# Mutating a nanobody against an Agathobacter plasmid stabilization system protein

The starting design was a nanobody that sat against a mostly helical surface of a plasmid stabilization system protein from Agathobacter.

Target sequence: MKYNVDISPDAKKELNNYISGAMEFGSESVSKILDAFDECICILETTPNAGFDKLKYIPAKYKVIHLWKHYWMIFQIYEDEHCVKIDYVIDDRQNYGRFVH

Starting nanobody: QVQLVESGGGLVQAGGSLRLSCTASGYDFEIRYMAWYRQAPGKERELVAAIIRLGRIVYADSVKGRFTISRDNTKNTVSLQMDSLKPEDTAVYYCNARVRDIITGRRSRFWGQGTQVTVSS

In silico complex, binder last:
């Protein structure tokens, strides 16, 4: 039984920015990001509750999953709807605590 | 084993259109995502467009607004509609698929043989 995974406009924008930046480093870098994103989606569809890494200054309602290198996806699980919503994609080198509410 | 079969390449005049198609065939597989790459002579292979889960579509800046990627999951087919073609779009276009074996769960990557697109001035 799979969760329905959805992605917010903000997270889409950040993901697209990350992919666009990686294009300058070649097709292998882009492929690795696409592969990592797909693997994260698979985890969120099947076992979103199993294990999580915590980042500083993230509100307790959120869970996090590592995407690739310094990038993380921040998500919530809505059990009533059997849904996972990816709210943000962040770079752990930024002051992301000021953007994540 | 999965095979990718490409079609639709050819010679076209600048401003023209082509539609590339790629169909995945094989046993006991699930397509995770599909993409088109291209490689011009003397250049590195580059992503042109990708269509991934959640309906996410990524385009290279150089093709945005001119190319449209679409996918038919029931036929395991990805298409690339290429409009307003420019000589700079001349390249070999490669279909790429990230695939999961339904039996083993293993992920692998497959490439097509490539199809030549030539845009004349």
């Amino acid at each position: 039984m799979k969760y329905n995974v959805d992605i917010s406009p903000d997270a889409k924008k950040e993901l697209n920015n990350y992919i666009s930046g990686a294009m300058e480093f070649g097709s292998e870098s882009v492929s690795k990001i696409l592969d990592a994103f797909d693997e994260c989606i698979c985890i969120l569809e099947t076992t979103p509750n199993a294990g999580f890494d915590k980042l500083k200054y993230i509100p307790a309602k959120y869970k996090v999953i590592h995407l690739w290198k310094h990038y993380w996806m921040i998500f919530q699980i809505y059990e009533d709807e059997h849904c996972v919503k990816i709210d943000y994609v962040i770079d752990d080198r930024q002051n992301y605590g000021r953007f994540v509410h | 084993q999965v095979q990718l079969v490409e079609s639709g390449g050819g010679l076209v005049q600048a401003g023209g259109s082509l539609r590339l198609s790629c169909t995945a065939s094989g046993y006991d597989f699930e397509i995770r995502y599909m993409a088109w790459y291209r490689q011009a002579p003397g250049k590195e292979r580059e992503l042109v467009a990708a269509i991934i889960r959640l309906g996410r579509i990524v385009y290279a800046d150089s093709v945005k607004g001119r190319f449209t990627i679409s996918r038919d999951n029931t036929k395991n087919t990805v298409s690339l509609q290429m409009d307003s073609l420019k000589p700079e779009d001349t390249a070999v276009y490669y279909c790429n698929a990230r695939v999961r074996d339904i039996i083993t769960g293993r992920r692998s990557r497959f490439w097509g043989q490539g199809t030549q697109v030539t845009v004349s001035s």

All structures and binding effects described here were computed, not measured. Residues are numbered sequentially along each chain, not by an antibody scheme.

The binder's Arg32 in CDR1 and Arg98, Arg107 and Arg109 in CDR3 formed salt bridges with an acidic patch at target Asp35 and Asp38. CDR2 covered hydrophobic target residues, including Val5, Ile7, Ile19, Phe37 and Ile41, while the framework met target Ser27, Val30 and Ser31. Each mutant was compared with its parent sequence, the best design up to that point.

## Arg32Glu/Leu54Ile

Binder Arg32 paired with target Asp38 but lay near the like-charged Lys2, while binder Leu54 touched target Val5, Ile7 and Ile41. The mutant ranked lower. It could not be placed reliably, although a glutamate facing target Asp38 may have been repelled.

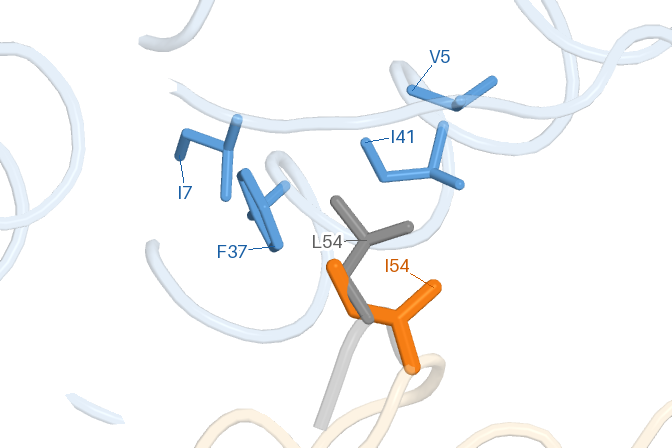
Leu54Ile is laid onto the parent's pose near target Val5, Ile7, Phe37 and Ile41, with the old side chain gray, the new one orange and target residues blue. The close-ups each come from a single predicted structure, whose polar contacts are dashed; the text counts only contacts that most of the models share.

## Arg32Ile/Arg98Lys

These arginines formed salt bridges with target Asp38 and Asp35, respectively. Replacing them was computed to be unfavorable. No dependable pose emerged, so poorer pairing with the acidic patch was only a possible cause.

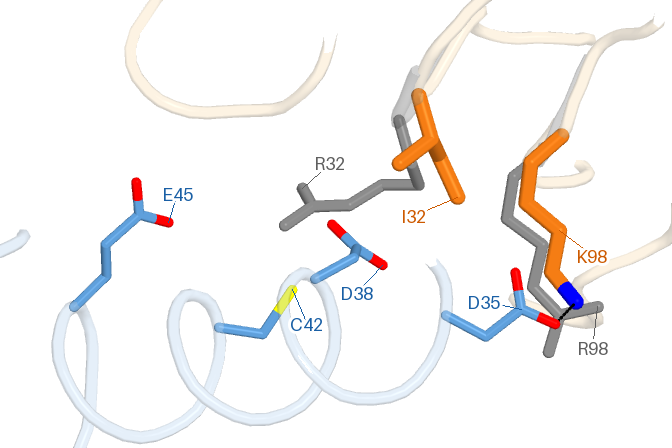
Arg32Ile/Arg98Lys is shown with target Asp35, Asp38, Cys42 and Glu45.

## Glu30Leu/Leu54Met

Binder Glu30 had no lasting target contact, whereas Leu54 rested on target Val5, Ile7 and Ile41. This mutant came out far behind in the prediction. Its placement was uncertain, leaving no contacts to explain the drop.

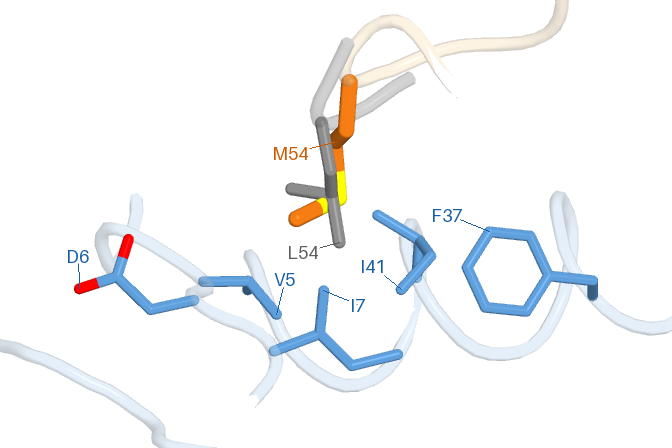
Leu54Met is shown with target Val5, Ile7, Phe37 and Ile41.

## Val58Glu

Val58 in CDR2 lay against target Ile19. The glutamate mutant ranked higher and became the parent sequence. Glu58 only grazed target Asn16, and binder Leu54 gained target Phe37, while binder Ile52 and Arg56 lost their packing against target Leu34 and Lys12. These shifts did not clearly explain the gain.

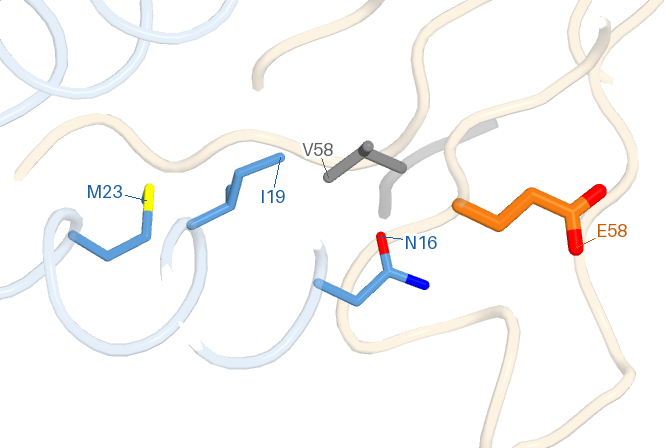
Val58Glu is shown with target Asn16, Ile19 and Met23.

## Tyr33Arg/Arg98Ala

Tyr33 in CDR1 touched target Leu34 and hydrogen-bonded to Asp35, the salt-bridge partner of binder Arg98. The mutant was far inferior by the score and had no trustworthy pose. Disturbing both links to target Asp35 was a plausible cause.

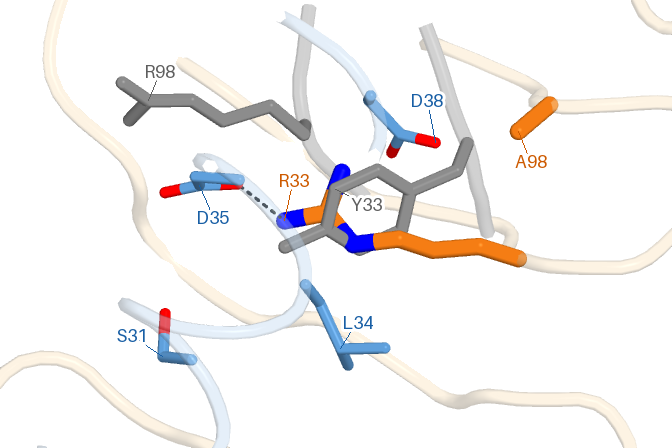
Tyr33Arg/Arg98Ala is shown with target Ser31, Leu34, Asp35 and Asp38.

## Arg56Phe

Arg56 in CDR2 now only brushed target Lys12. Phenylalanine left the ranking about level and was not kept. Its ring nestled among target Lys12, Leu15, Asn16, Ile19 and Phe37, and binder Gly55 gained a backbone hydrogen bond to that lysine. A broader contact surface was evidently not enough in this parent.

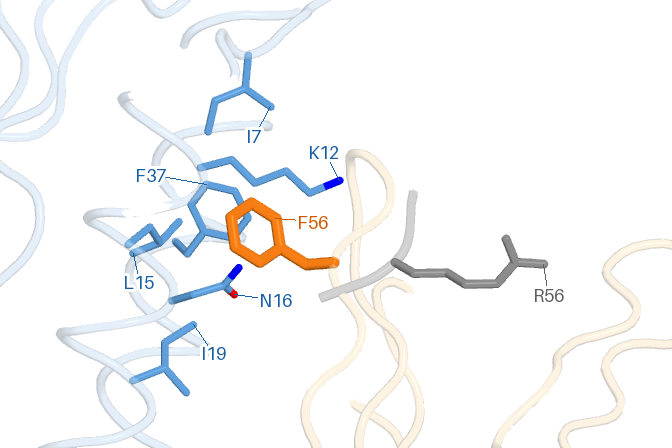
Arg56Phe is shown with target Lys12, Leu15, Asn16, Ile19 and Phe37.

## Tyr33Arg

Here Tyr33, which met target Leu34 and Asp35, was replaced alone. The mutant ranked far lower, and its binding mode was unresolved. This mutation was therefore harmful even with binder Arg98 intact, suggesting that a positive charge near the acidic patch could not replace the tyrosine's packing and hydrogen bond.

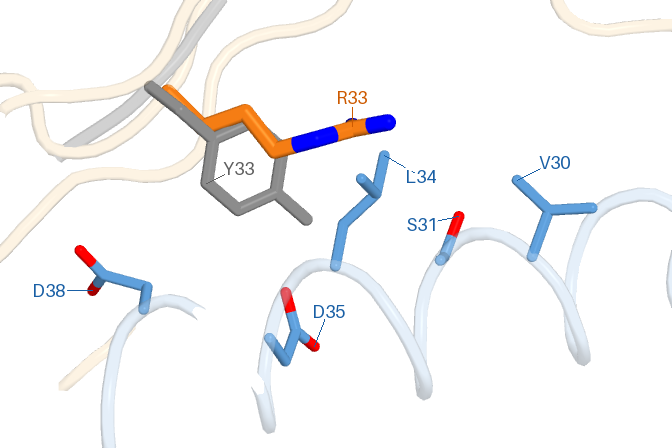
Tyr33Arg is laid onto the parent's pose near target Ser31, Leu34, Asp35 and Asp38.

## Leu54Ile/Arg56Phe

Leu54 contacted target Val5, Ile7, Phe37 and Ile41, while binder Arg56 skimmed target Lys12. The pair came out far ahead in the prediction and was carried forward.

Ile54 kept the leucine's contacts except target Phe37, which Phe56 covered along with target Lys12, Leu15, Asn16 and Ile19. Binder Tyr33 and Ile52 also gained packing on target Asp38 and Leu34, respectively. Because Arg56Phe alone had been neutral, Leu54Ile made the difference in this combination. Isoleucine branches nearer the backbone and may have let the loop and ring settle together.

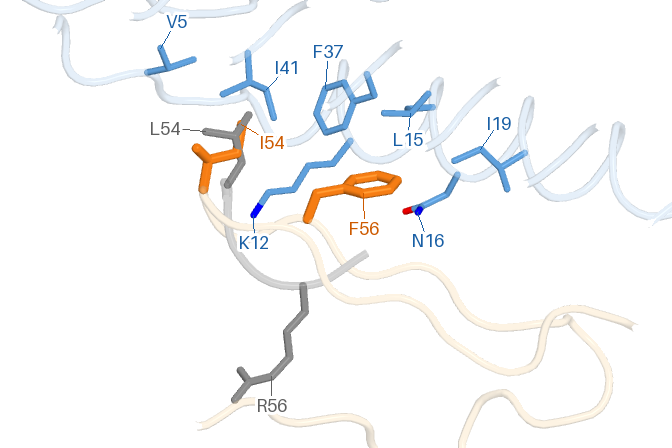
Leu54Ile/Arg56Phe is shown with target Val5, Lys12, Leu15, Ile19, Phe37 and Ile41.

## Tyr33Asp

Tyr33 now leaned on target Leu34 and Asp38 and hydrogen-bonded to Asp35. Aspartate was computed to be highly unfavorable. No reliable complex was obtained, but the likely costs were the missing ring and a negative charge beside the target's aspartates.

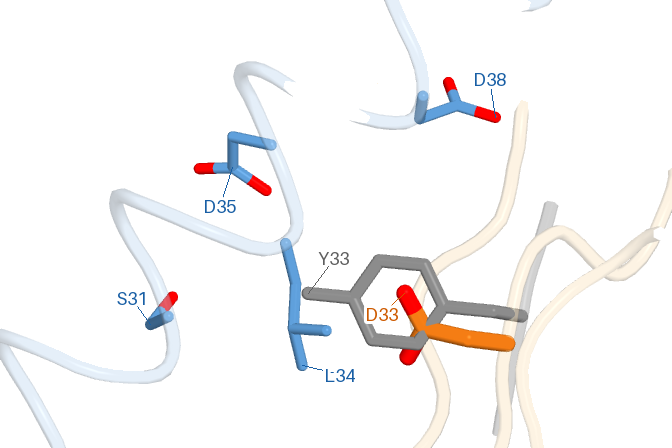
Tyr33Asp is shown with target Ser31, Leu34, Asp35 and Asp38.

## Gly55Glu/Ile57Leu

In CDR2, Gly55 and Ile57 made backbone hydrogen bonds to target Lys12 and Asn16, respectively. The mutant was expected to be a much weaker binder. Glu55 kept its bond, but Leu57 scarcely reached target Asn16. That loss, or the removal of glycine's backbone freedom, may have spoiled the loop's fit.

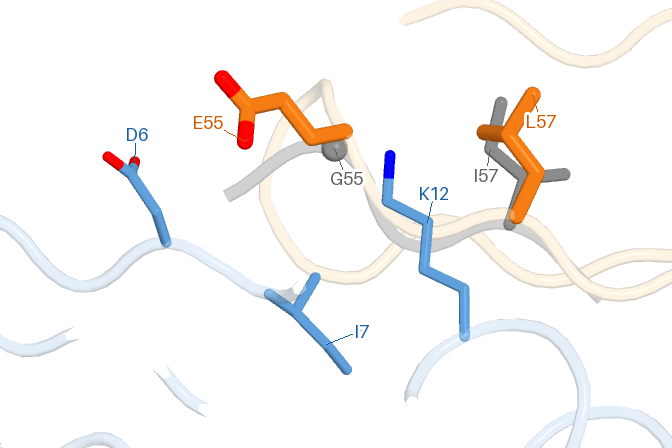
Gly55Glu/Ile57Leu is shown with target Asp6, Ile7 and Lys12.

## Arg32Lys/Tyr33Ile

Arg32 formed a salt bridge with target Asp38, and Tyr33 supplied packing and a hydrogen bond to target Asp35. This mutant ranked lower. Lys32 still touched target Asp38, and Ile33 touched target Leu34 and Asp38, but both polar links were gone. Packing alone seemed insufficient here.

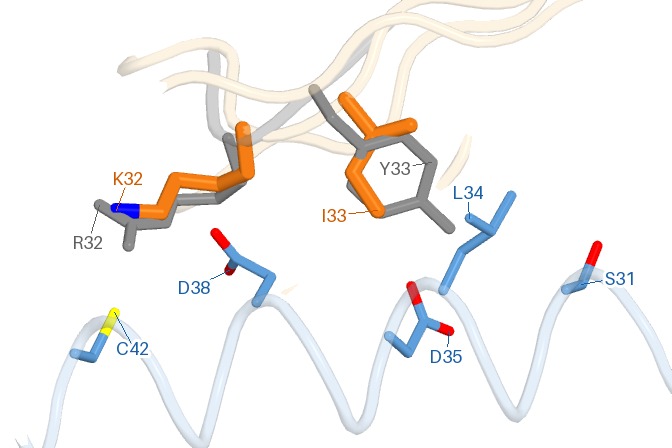
Arg32Lys/Tyr33Ile is shown with target Ser31, Leu34, Asp35 and Asp38.

## Arg53Leu/Arg109Lys

Arg53 in CDR2 paired with target Glu45, and Arg109 in CDR3 with target Asp35. The mutant fell behind in the prediction. Lys109 preserved its salt bridge, whereas Leu53 hardly met target Glu45. The lost charge pair was a likely cause, though other contacts also shifted.

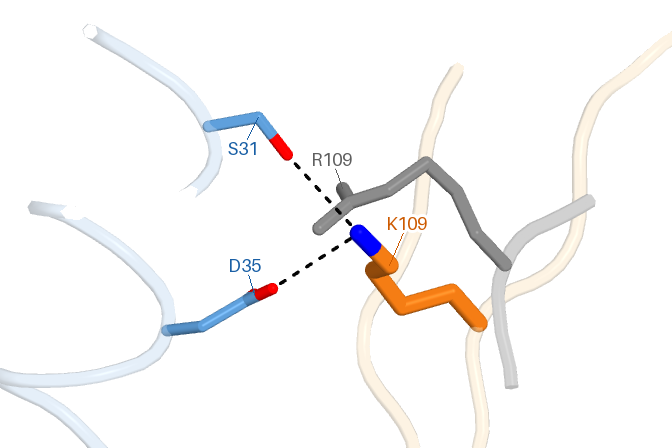
Arg109Lys is shown with target Ser31 and Asp35.

## Arg32Asn/Gly55Tyr

Arg32 paired with target Asp38, and the Gly55 backbone bonded to target Lys12. By the score, the mutant was far inferior. Asn32 offered a hydrogen bond in place of the salt bridge. Tyr55 reached target Val5, Ile41 and Glu45, while binder Ile54 lost target Val5 and Ile7, suggesting that the bulky ring had displaced its neighbor.

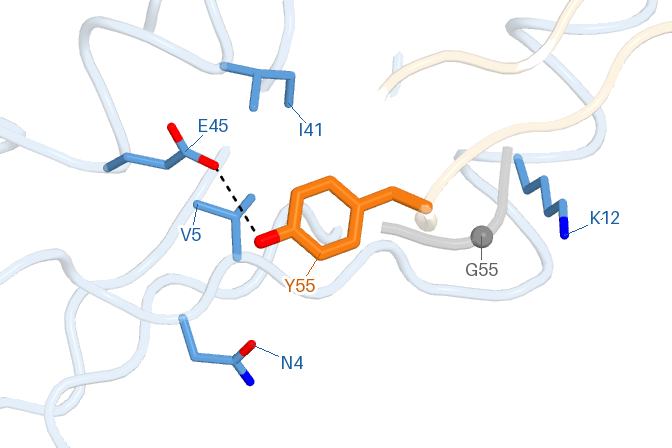
Gly55Tyr is shown with target Val5, Lys12, Ile41 and Glu45.

## Arg53Tyr/Phe56Tyr

Arg53 paired with target Glu45, and Phe56 occupied the patch around target Leu15, Ile19 and Phe37. Together the tyrosines were computed to be unfavorable. Tyr53 hydrogen-bonded to target Glu45 without pairing its charge. Tyr56 bonded to the backbone of target Asn16 but lost target Ile19, perhaps because its hydroxyl repositioned the ring.

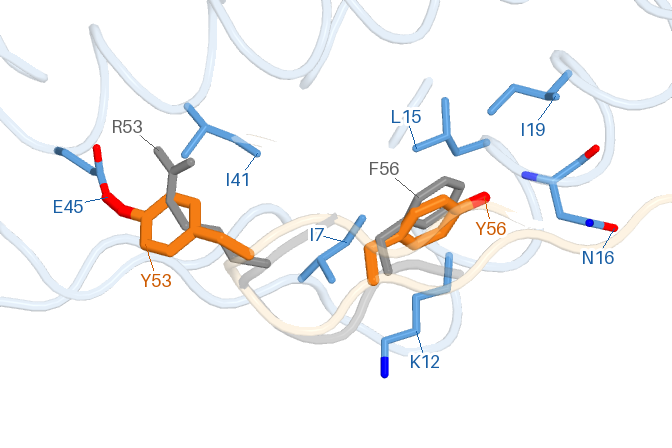
Arg53Tyr/Phe56Tyr is shown with target Leu15, Asn16, Ile19, Ile41 and Glu45.

## Arg32Leu/Tyr33His

Arg32 and Tyr33 together engaged target Leu34, Asp35 and Asp38. The mutant ranked far below the parent sequence. Leu32 made no persistent contact, His33 engaged only target Asp38, and framework contacts with target Ser27, Val30 and Ser31 were lost. Changing CDR1 may thus have shifted how the whole nanobody sat.

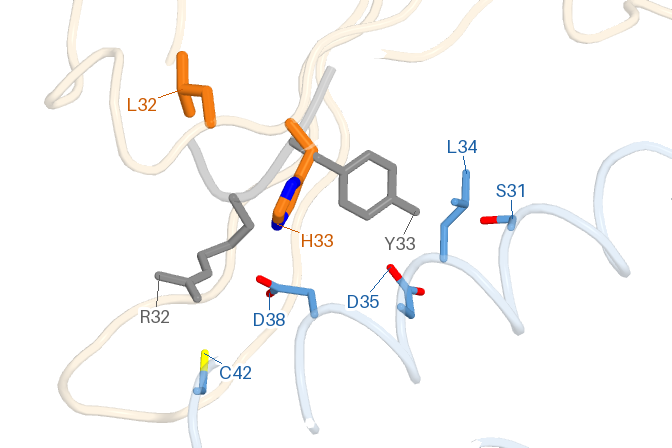
Arg32Leu/Tyr33His is shown with target Ser31, Leu34, Asp35 and Asp38.

## Ile52Thr/Glu58Phe

Ile52 in CDR2 touched target Leu34 and Phe37. Binder Glu58 by now hydrogen-bonded to target Asn16 and Ser20 and lay against Ile19 and Met23. The mutant was expected to be a stronger binder and became the parent sequence.

Thr52 retained target Phe37, and Phe58 covered target Ile19, Ser20 and Met23. In CDR1, Arg32 moved its salt bridge to target Glu39, and Tyr33 exchanged its hydrogen bond to target Asp35 for a backbone one to Asp38. The new ring probably suited its largely nonpolar surroundings, although neither mutation was tested alone.

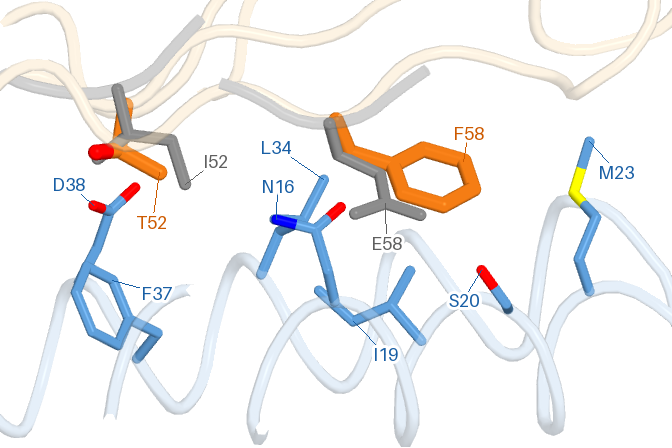
Ile52Thr/Glu58Phe is shown with target Ile19, Ser20, Met23, Leu34 and Phe37.

## Phe56Gln/Arg98Lys

Phe56 spanned target Lys12, Leu15, Asn16, Ile19, Leu34 and Phe37, while binder Arg98 paired with target Asp35. The prediction put this mutant far behind. Lys98 kept the salt bridge, but Gln56 touched only target Lys12, pointing to lost hydrophobic packing as the likelier cause.

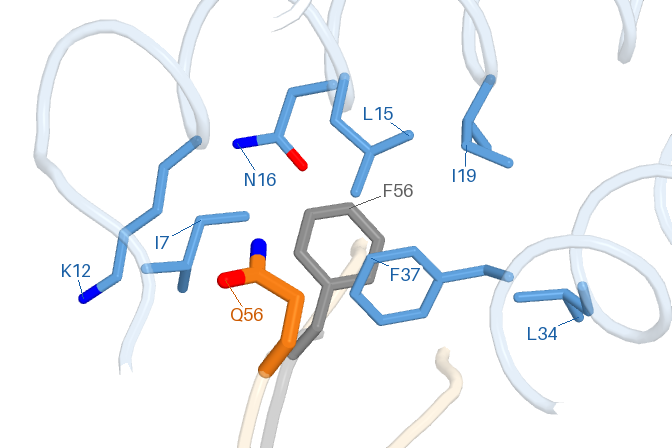
Phe56Gln is shown with target Lys12, Leu15, Ile19, Leu34 and Phe37.

## Arg109Lys

In this parent, Arg109 formed a salt bridge with target Glu28. The lysine mutant ranked about the same and was not adopted. Lys109 made only glancing contact with that glutamate, suggesting that the bridge contributed little.

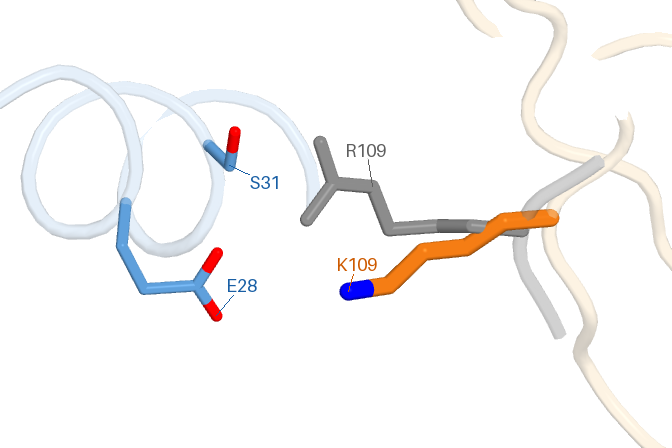
Arg109Lys is shown with target Glu28 and Ser31.

## Phe56Glu/Phe58Ile

Phe56 filled the patch around target Leu15 and Phe37, and Phe58 covered target Ile19, Ser20 and Met23. The mutant was inferior by the score. Glu56 touched target Lys12 and hydrogen-bonded to Asn16, while Ile58 retained only target Ile19. The new polar bond probably could not repay the loss of both rings.

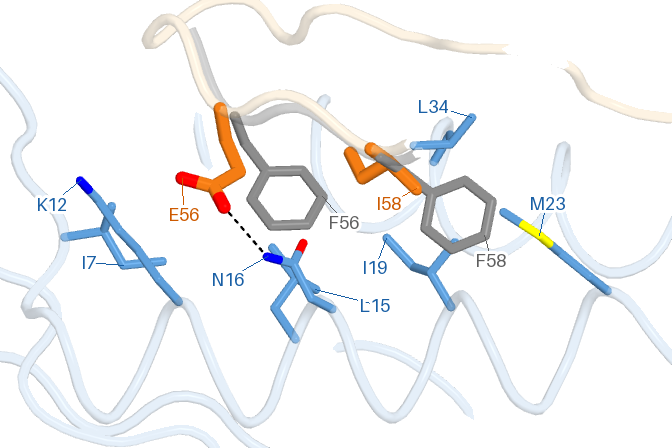
Phe56Glu/Phe58Ile is shown with target Lys12, Leu15, Asn16, Ile19 and Met23.

## Ile52Thr/Leu54Ile/Arg56Phe/Val58Phe

The best design overall carried these mutations, all in CDR2, with position 58 having passed through glutamate. It ranked far higher than the starting design, and its interface was predicted with confidence.

Final nanobody: QVQLVESGGGLVQAGGSLRLSCTASGYDFEIRYMAWYRQAPGKERELVAAITRIGFIFYADSVKGRFTISRDNTKNTVSLQMDSLKPEDTAVYYCNARVRDIITGRRSRFWGQGTQVTVSS

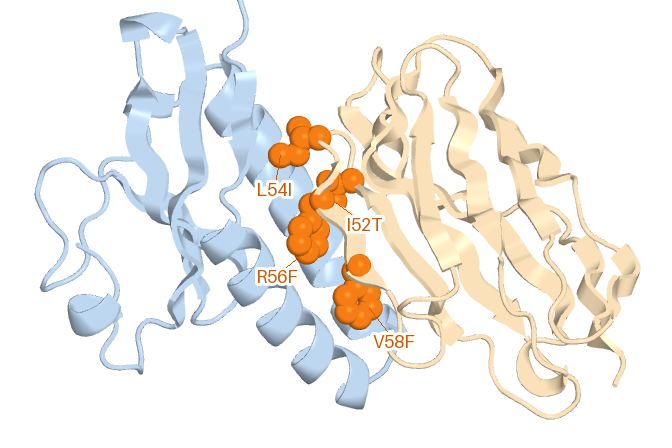
The final complex is shown with the target pale blue, the binder pale orange and the side chains that differ from the start as orange spheres.

## What this target wants from a binder

The predictions favored hydrophobic packing from CDR2: Phe56 against target Leu15, Ile19, Leu34 and Phe37, Ile54 against target Phe37 and Ile41, and Phe58 against target Ile19 and Met23. Combinations mattered, since binder Phe56 helped only once Ile54 joined it, and Phe58 was introduced only together with Thr52.

Along the target's acidic stretch, the favored binder kept Tyr33 on target Leu34, Asp35 and Asp38, with arginines at binder positions 32, 53, 98 and 107 pairing with target Asp35, Glu39 and Glu45. Support for each arginine was indirect, since none was changed alone and Arg107 was never changed. Binder position 109 tolerated lysine.

The predictions most clearly disfavored a charge of either sign at binder position 33. Judging from double mutants, they also favored keeping glycine at 55 and avoiding polar replacements for Phe56.